# Reshaping a nanobody against a transcription elongation factor

The target, from a Flavobacteriia transcription elongation factor: MLKINVVNKCEEVIQGSINRYKERVQELSDSLADNDASNDAEDDDGSGELMADFERYNNLKDEHEKLKRAFENISYGSGKTAVTEGALVSTDTNVFLISVSLGELTTDEGDKCFVISSNAPIYEAMKGLTTGDSFTFNGVTRRIIQIN

The starting nanobody: DVQLVESGGGLVNPGGSLRLSCAASGRGFSTKPMGWFRQAPGKEREFVVAISSGGITIDAVSLEGRFTISRDNAKNTVYLQINSLRPEDTAVYYCASMSGRRGRRGDSDTAADYWGQGTLVTVSS

The predicted pose of the binder on its target:
């Protein structure tokens, strides 16, 4: 598993989400403008739903833009020898990237990785460990095979 | 499919700097991670540096930050800036596409799917 391929997939996922939210916000903004221009007071329930959706998707867009900035501020460079932010941690069971919270992703090469933040409870169980160390989380013990 | 052509190699004095370019052609360059590798005479090819499609970089620790990768997606070009050149940096430098299908060009230990022909950098001793 190449670290740059995992990082690139993370970028793709984050930017893809931002783009989809932007498109939805634009569609809703256009719908609100059309509804306002029609002066259709009888469809007030529909206009209120449009505004609520607009606010919801705009908040999601803003949240993911913040997520993107957090992701970009992490150092992914070589020389990681312990479980720290920016490390790719290979265990006997799973692979983790210590980054932002994206959950499980699959790279274009077919490799599966859990992308977790340093705030995740499972990170507390592995923080600072090195190759050959083991940790237990929710009753599952894992051994660290490699750190990149 | 991606085609890669390196340029900018040559003879330089120790302590000098050099900028290599890699022109890419083919669909999908702007979405793929790209990298530079090098092969010194009699040595195995080694990783130098990689860059994600969005500009996040990963470098080899042994190179002490002397190698900087960048990309211009509008020009489909990847660059390698090499500073403080040393005689041990003498090698053929290869541009590579890092996100190809594994095994497409052979065995599973291949770091990249597509490779350029290489450009020679010689640092005088």
């Amino acid at each position: 598993m190449l670290k740059i391929n995992v990082v690139n997939k993370c970028e793709e996922v984050i930017q893809g989400s931002i783009n989809r939210y932007k498109e939805r916000v634009q569609e809703l903004s256009d719908s609100l403008a059309d509804n306002d221009a029609s002066n259709d007071a009888e469809d007030d329930d529909g206009s209120g739903e449009l505004m609520a959706d607009f606010e919801r998707y705009n908040n999601l867009k803003d949240e993911h833009e913040k997520l993107k900035r957090a992701f970009e501020n992490i150092s992914y460079g070589s020389g990681k020898t312990a479980v720290t932010e920016g490390a790719l941690v290979s265990t006997d069971t799973n692979v983790f990237l210590i980054s932002v919270s994206l959950g499980e992703l699959t790279t274009d090469e077919g490799d599966k990785c859990f992308v977790i933040s340093s705030n995740a409870p499972i990170y507390e169980a592995m923080k600072g460990l090195t190759t050959g160390d083991s940790f237990t989380f929710n009753g599952v013990t894992r051994r660290i095979i490699q750190i990149n | 499919d991606v085609q890669l052509v390196e340029s900018g190699g040559g003879l330089v004095n120790p302590g000098g700097s050099l900028r290599l370019s890699c022109a890419a052609s083919g669909r999908g360059f702007s979405t793929k991670p790209m990298g530079w590798f090098r092969q010194a005479p009699g040595k195995e090819r080694e990783f130098v540096v990689a860059i994600s499609s969005g500009g996040i970089t990963i470098d080899a620790v042994s190179l002490e930050g002397r190698f900087t990768i960048s990309r211009d997606n509008a020009k489909n070009t990847v660059y390698l800036q090499i500073n403080s050149l040393r005689p041990e940096d003498t090698a053929v430098y290869y541009c590579a596409s890092m996100s190809g299908r594994r095994g497409r060009r052979g065995d599973s230990d291949t770091a990249a799917d597509y490779w350029g022909q290489g450009t020679l950098v010689t640092v005088s001793s």

The site spans a helical stretch of the target bearing Lys3, Ile4, Val7, Asn8 and Glu11, plus nearby Phe71, Glu72, Tyr76 and Ser78. The binder meets it mainly through CDR2, the second of its three binding loops. Numbering runs sequentially along each chain, without an antibody scheme.

All structures and outcomes here are computed rather than measured. Each mutant is built on and compared with the baseline, the best design so far.

## 1. S53R

Would the S53R mutant outcompete the baseline for the target? Yes, it is predicted to win by a wide margin, and it becomes the baseline.

The binder's Ser53, in CDR2, hydrogen-bonds to target Asn8. Arginine keeps the backbone bond, gives up the side-chain one, and lies along target Asn8, Glu11 and Glu12, forming a salt bridge with Glu12. A long, positive side chain seems well suited to this acidic patch.

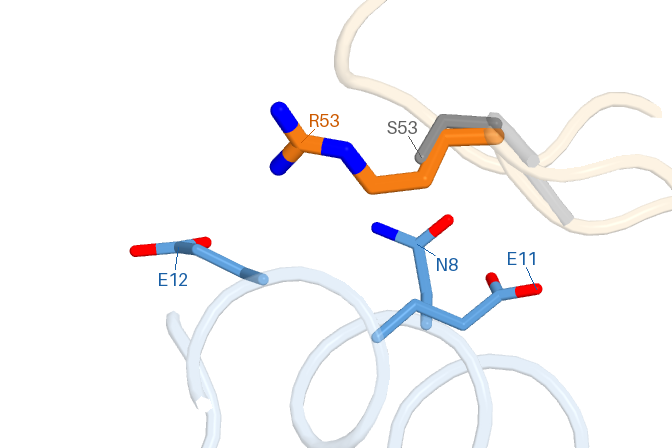
S53R beside target Asn8, Glu11 and Glu12, with the old side chain gray, the new one orange and target residues blue. Each close-up shows one of several predicted models, with close polar atoms joined by dashes; the text counts only contacts that most of the models share.

## 2. R101F+R104Y

How does R101F+R104Y compare with the baseline? It is predicted to underperform badly and is dropped.

In CDR3, Arg101 grazes target Asp108, while Phe101 grazes Glu109. Binder Arg104 rests against target Glu109 and hydrogen-bonds to its backbone, whereas Tyr104 finds no lasting partner. This pair alone cannot show which substitution is responsible.

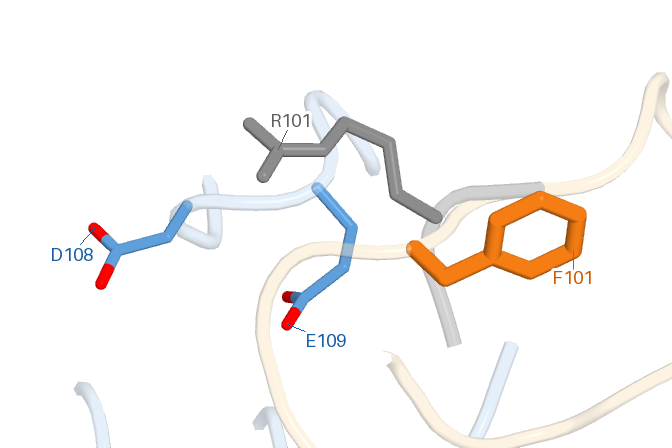
R101F with target Asp108 and Glu109.

## 3. I56L+S99Y

Does I56L+S99Y reduce or increase binding? It greatly reduces predicted binding, so the baseline stays.

In CDR2, Leu56 meets target Val7, Phe71 and Tyr76, as isoleucine does. In CDR3, Ser99 brushes target Asn5 and Glu109, while Tyr99 hydrogen-bonds to Asp108. These contacts do not explain the loss or assign it to either substitution.

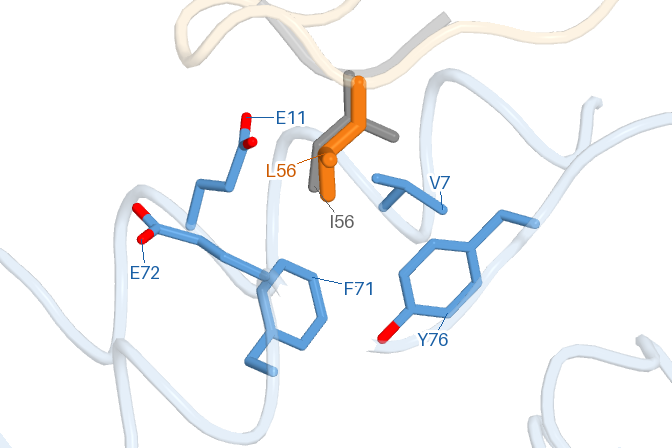
I56L among target Val7, Glu11, Phe71, Glu72 and Tyr76.

## 4. G54R+I58F

Would G54R+I58F make the binder better? Probably not; it looks far worse and is set aside.

In the baseline's CDR2, the Gly54 backbone bonds to target Glu11, and Ile58 sits against target Lys3 and Ile4. The mutant cannot be placed reliably. Either larger side chain might crowd the interface.

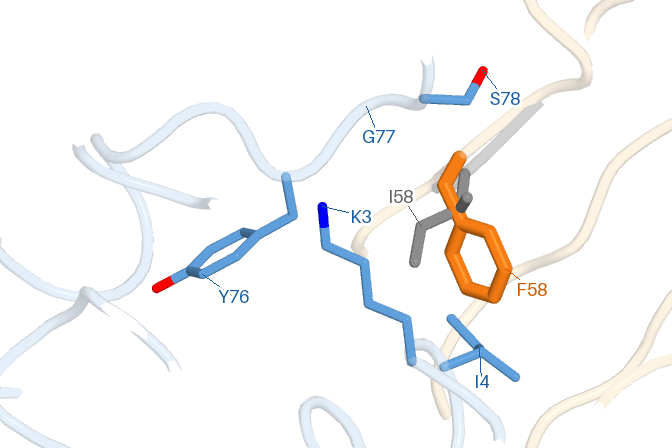
I58F laid onto the earlier design's pose, near target Lys3, Ile4 and Tyr76.

## 5. D59Y

How does D59Y affect the thermodynamic favourability of binding? It is predicted to go down, so Asp59 stays.

Both residues at this CDR2 position bond to target Ser78 through the backbone, and the mutant adds a contact between binder Ala111 and target Leu2. The contacts leave the decline unexplained.

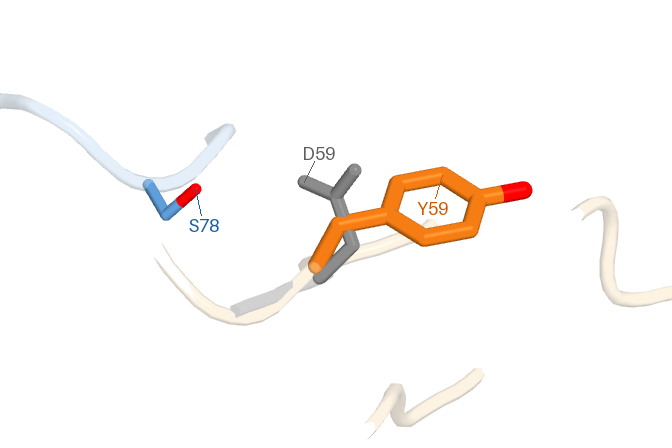
D59Y beside target Ser78.

## 6. R104Y

Could you tell me whether R104Y improves affinity? No, predicted affinity is about steady, and the substitution is not kept.

Tyrosine again loses the hold of binder Arg104 on target Glu109. That contact appears dispensable, so its loss alone cannot account for mutant 2.

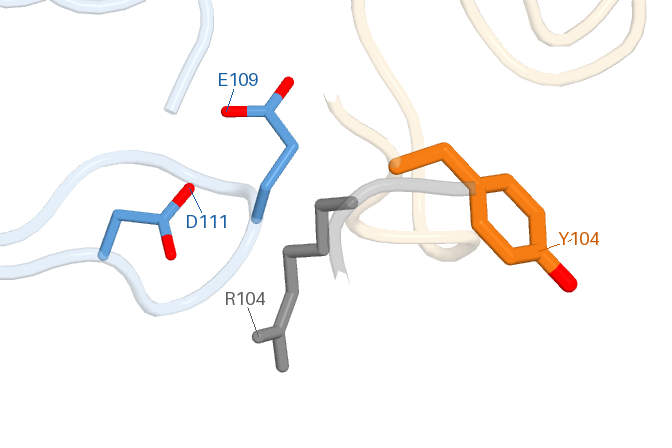
R104Y with target Glu109 and Asp111.

## 7. I58N

Would the I58N mutant outcompete the baseline? No, it is expected to lose heavily and is discarded.

Binder Ile58 presses against target Lys3 and Ile4, but asparagine yields no dependable complex. A polar amide is probably a poor replacement for a hydrocarbon side chain against this surface.

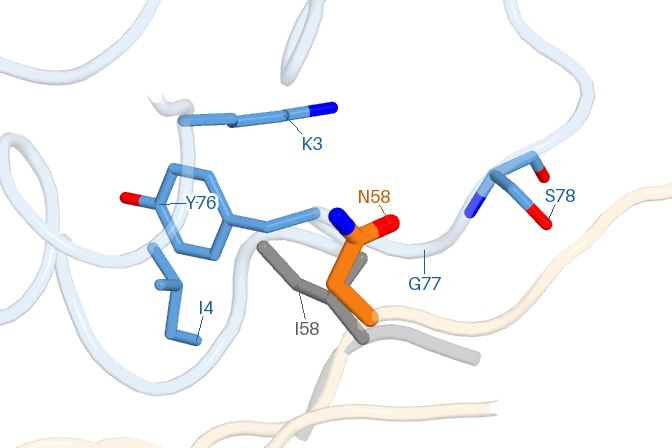
I58N near target Lys3, Ile4 and Tyr76.

## 8. R101F+R105G

How does R101F+R105G fare against the baseline? It is predicted to outperform it, and both substitutions join S53R in the new baseline.

Binder Arg101 only skims target Asp108, and Phe101 has no steady contact. Neither arginine nor glycine at binder position 105 engages the target steadily, so direct contacts do not explain the gain. The charge or flexibility of CDR3 may matter, but neither substitution can be credited alone. R101F also appears in mutant 2, so its company seems to count.

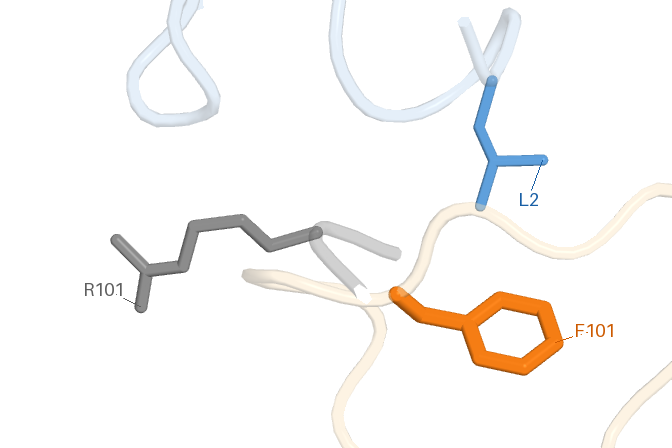
R101F near target Leu2, with the old binder laid onto the new pose.

## 9. D107E

Does D107E reduce or increase binding? It reduces modelled binding, so Asp107 remains.

The substitution keeps the charge and lengthens this CDR3 side chain by one carbon. Neither version holds a target contact, so the cause may be indirect.

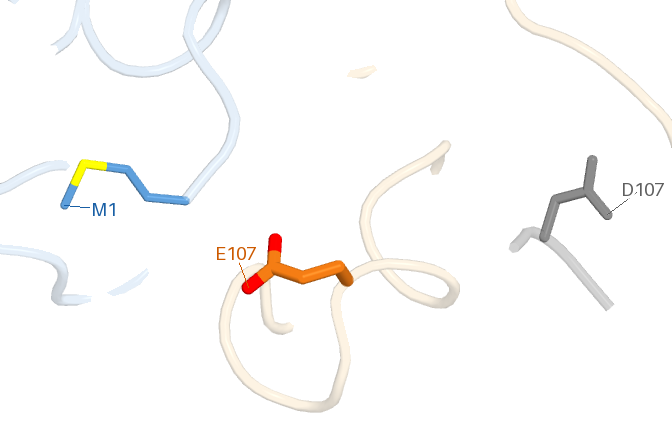
D107E near target Met1, with the old binder laid onto the new pose.

## 10. I51L

Would I51L make the binder better? Probably not; the prediction is much worse, and Ile51 stays.

Either side chain at this CDR2 position only grazes target Ile4. Elsewhere, binder Ile58 gains contact with target Val7, but binder Thr31 loses its bond to Asn8, and binder Arg53 stops lying against Glu11 and Glu12. Ile51 may therefore help position the residues that do touch the target.

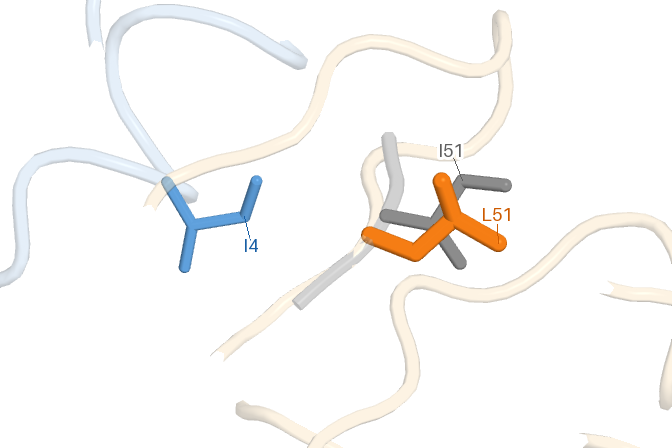
I51L beside target Ile4.

## 11. S52Y+R102K

What does S52Y+R102K do to the favourability of binding? It falls steeply in the prediction, and neither substitution is kept.

In the baseline, Ser52 of CDR2 nestles against target Asn8 and hydrogen-bonds to Glu11, while Arg102 of CDR3 has no stable contact. The mutant has no convincing placement. Tyrosine may be too bulky here, though its effect is not isolated.

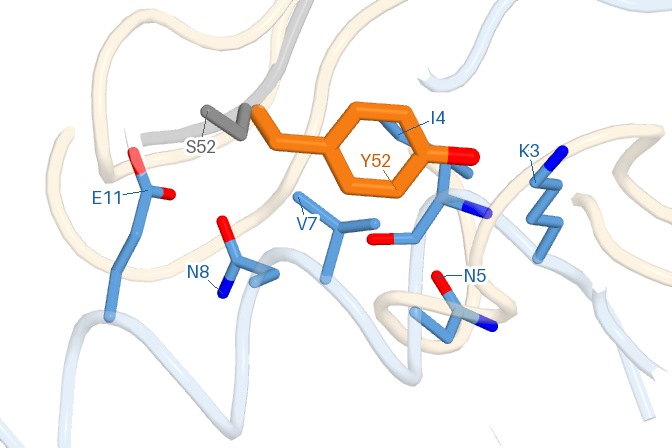
S52Y laid onto the earlier design's pose, near target Ile4, Val7, Asn8 and Glu11.

## 12. T31S

Could you say whether T31S improves affinity? No, computed affinity drops, and the baseline stands.

In CDR1, serine keeps threonine's backbone bond to target Asn8, but binder Ile58 loses contact with target Tyr76. Removing the methyl group may subtly shift how the binder sits.

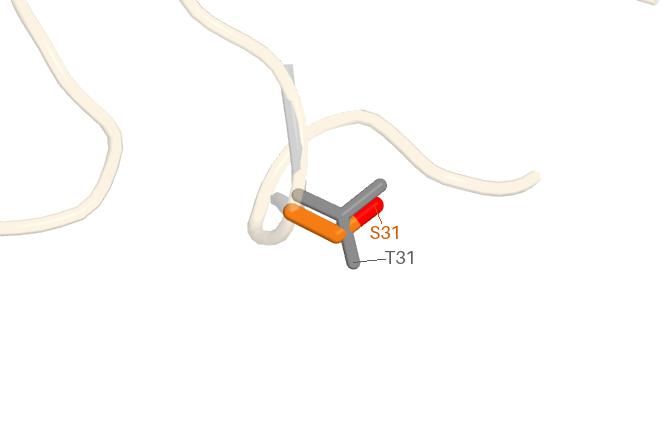
T31S, with no target residue close enough to be drawn.

## 13. S52D

Would the S52D mutant outcompete the baseline? No, it is predicted to fall far behind, so Ser52 is retained.

No trustworthy complex emerges. Aspartate would put a negative charge where the binder's serine hydrogen-bonds to target Glu11, and the two acids probably repel each other.

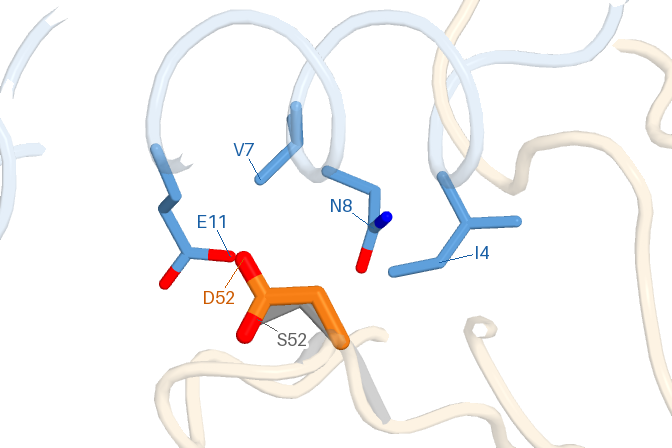
S52D laid onto the earlier design's pose, near target Ile4, Val7, Asn8 and Glu11.

## 14. I58T

How does I58T measure up to the baseline? It is expected to underperform severely and is dropped.

In this baseline, Ile58 touches target Lys3, Ile4, Tyr76 and Ser78. With threonine, the binder's placement is uncertain. Threonine branches like isoleucine but is shorter and polar, suggesting, as asparagine does, that nonpolar bulk matters here.

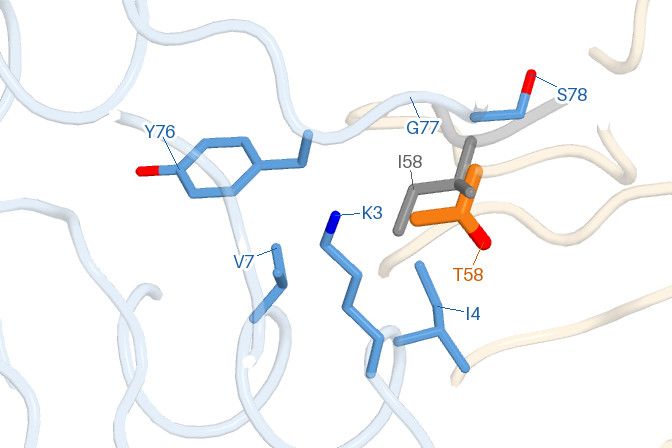
I58T among target Lys3, Ile4, Val7, Tyr76 and Ser78.

## 15. I56R

Does I56R reduce or increase binding? It sharply reduces predicted binding, so Ile56 stays.

Binder Ile56 fits among target Val7, Glu11, Phe71, Glu72 and Tyr76, whereas arginine gives no reliable arrangement. Despite the nearby glutamates, a long, charged side chain probably fits poorly against the valine and aromatic rings.

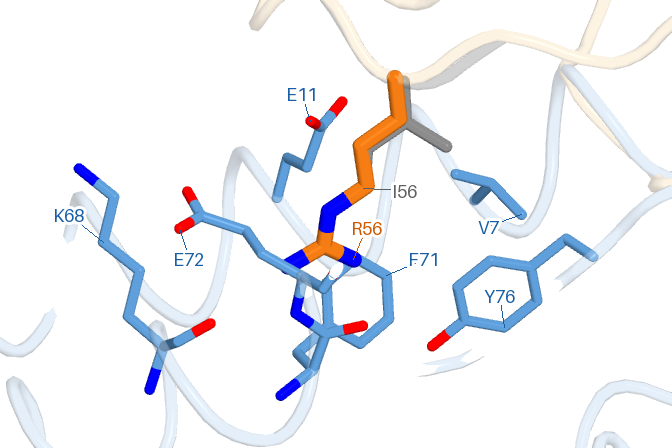
I56R laid onto the earlier design's pose, near target Val7, Glu11, Phe71, Glu72 and Tyr76.

## 16. T31R+I58L

Would T31R+I58L make the binder better? Probably not; it looks much worse and is not carried forward.

Binder Arg31 preserves the backbone bond to target Asn8. Binder Leu58 still reaches target Lys3 and Ile4 but loses Tyr76 and Ser78. Isoleucine's shape may matter as well as its hydrophobicity, though T31R could share the blame.

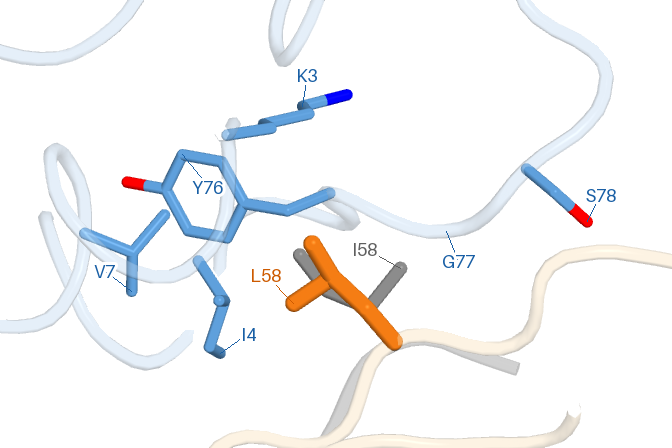
I58L among target Lys3, Ile4, Val7, Tyr76 and Ser78.

## What this target wants

The best design, S53R+R101F+R105G, has a confidently modelled interface and is predicted to be far better than the start.

Its sequence: DVQLVESGGGLVNPGGSLRLSCAASGRGFSTKPMGWFRQAPGKEREFVVAISRGGITIDAVSLEGRFTISRDNAKNTVYLQINSLRPEDTAVYYCASMSGFRGRGGDSDTAADYWGQGTLVTVSS

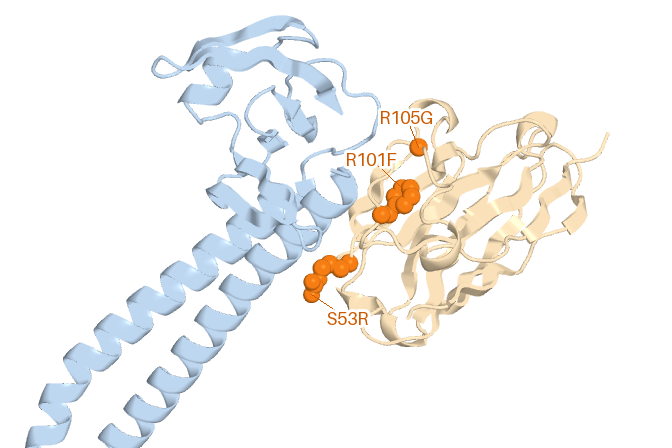
The whole final complex, with the target pale blue, the binder pale orange and side chains that differ from the start as orange spheres.

The predictions favor an interface carried by the binder's CDR2. Arg53 supplies a long, positive side chain for target Glu12, while small Ser52 and Gly54 hydrogen-bond to target Glu11. Binder Ile56 and Ile58 supply branched, nonpolar side chains for the surface around target Ile4, Val7, Phe71 and Tyr76, and binder Pro33, Ala50 and Met98 also cover Ile4.

They also favor keeping the binder's Thr31, Ile51, Asp59 and Asp107, and taking Phe101 and Gly105 together, although direct contacts explain little of this. They argue against an acid at binder position 52, arginine at 56 and small polar residues at 58. Even conservative swaps call for care, since leucine at 51 alone brings a large predicted loss.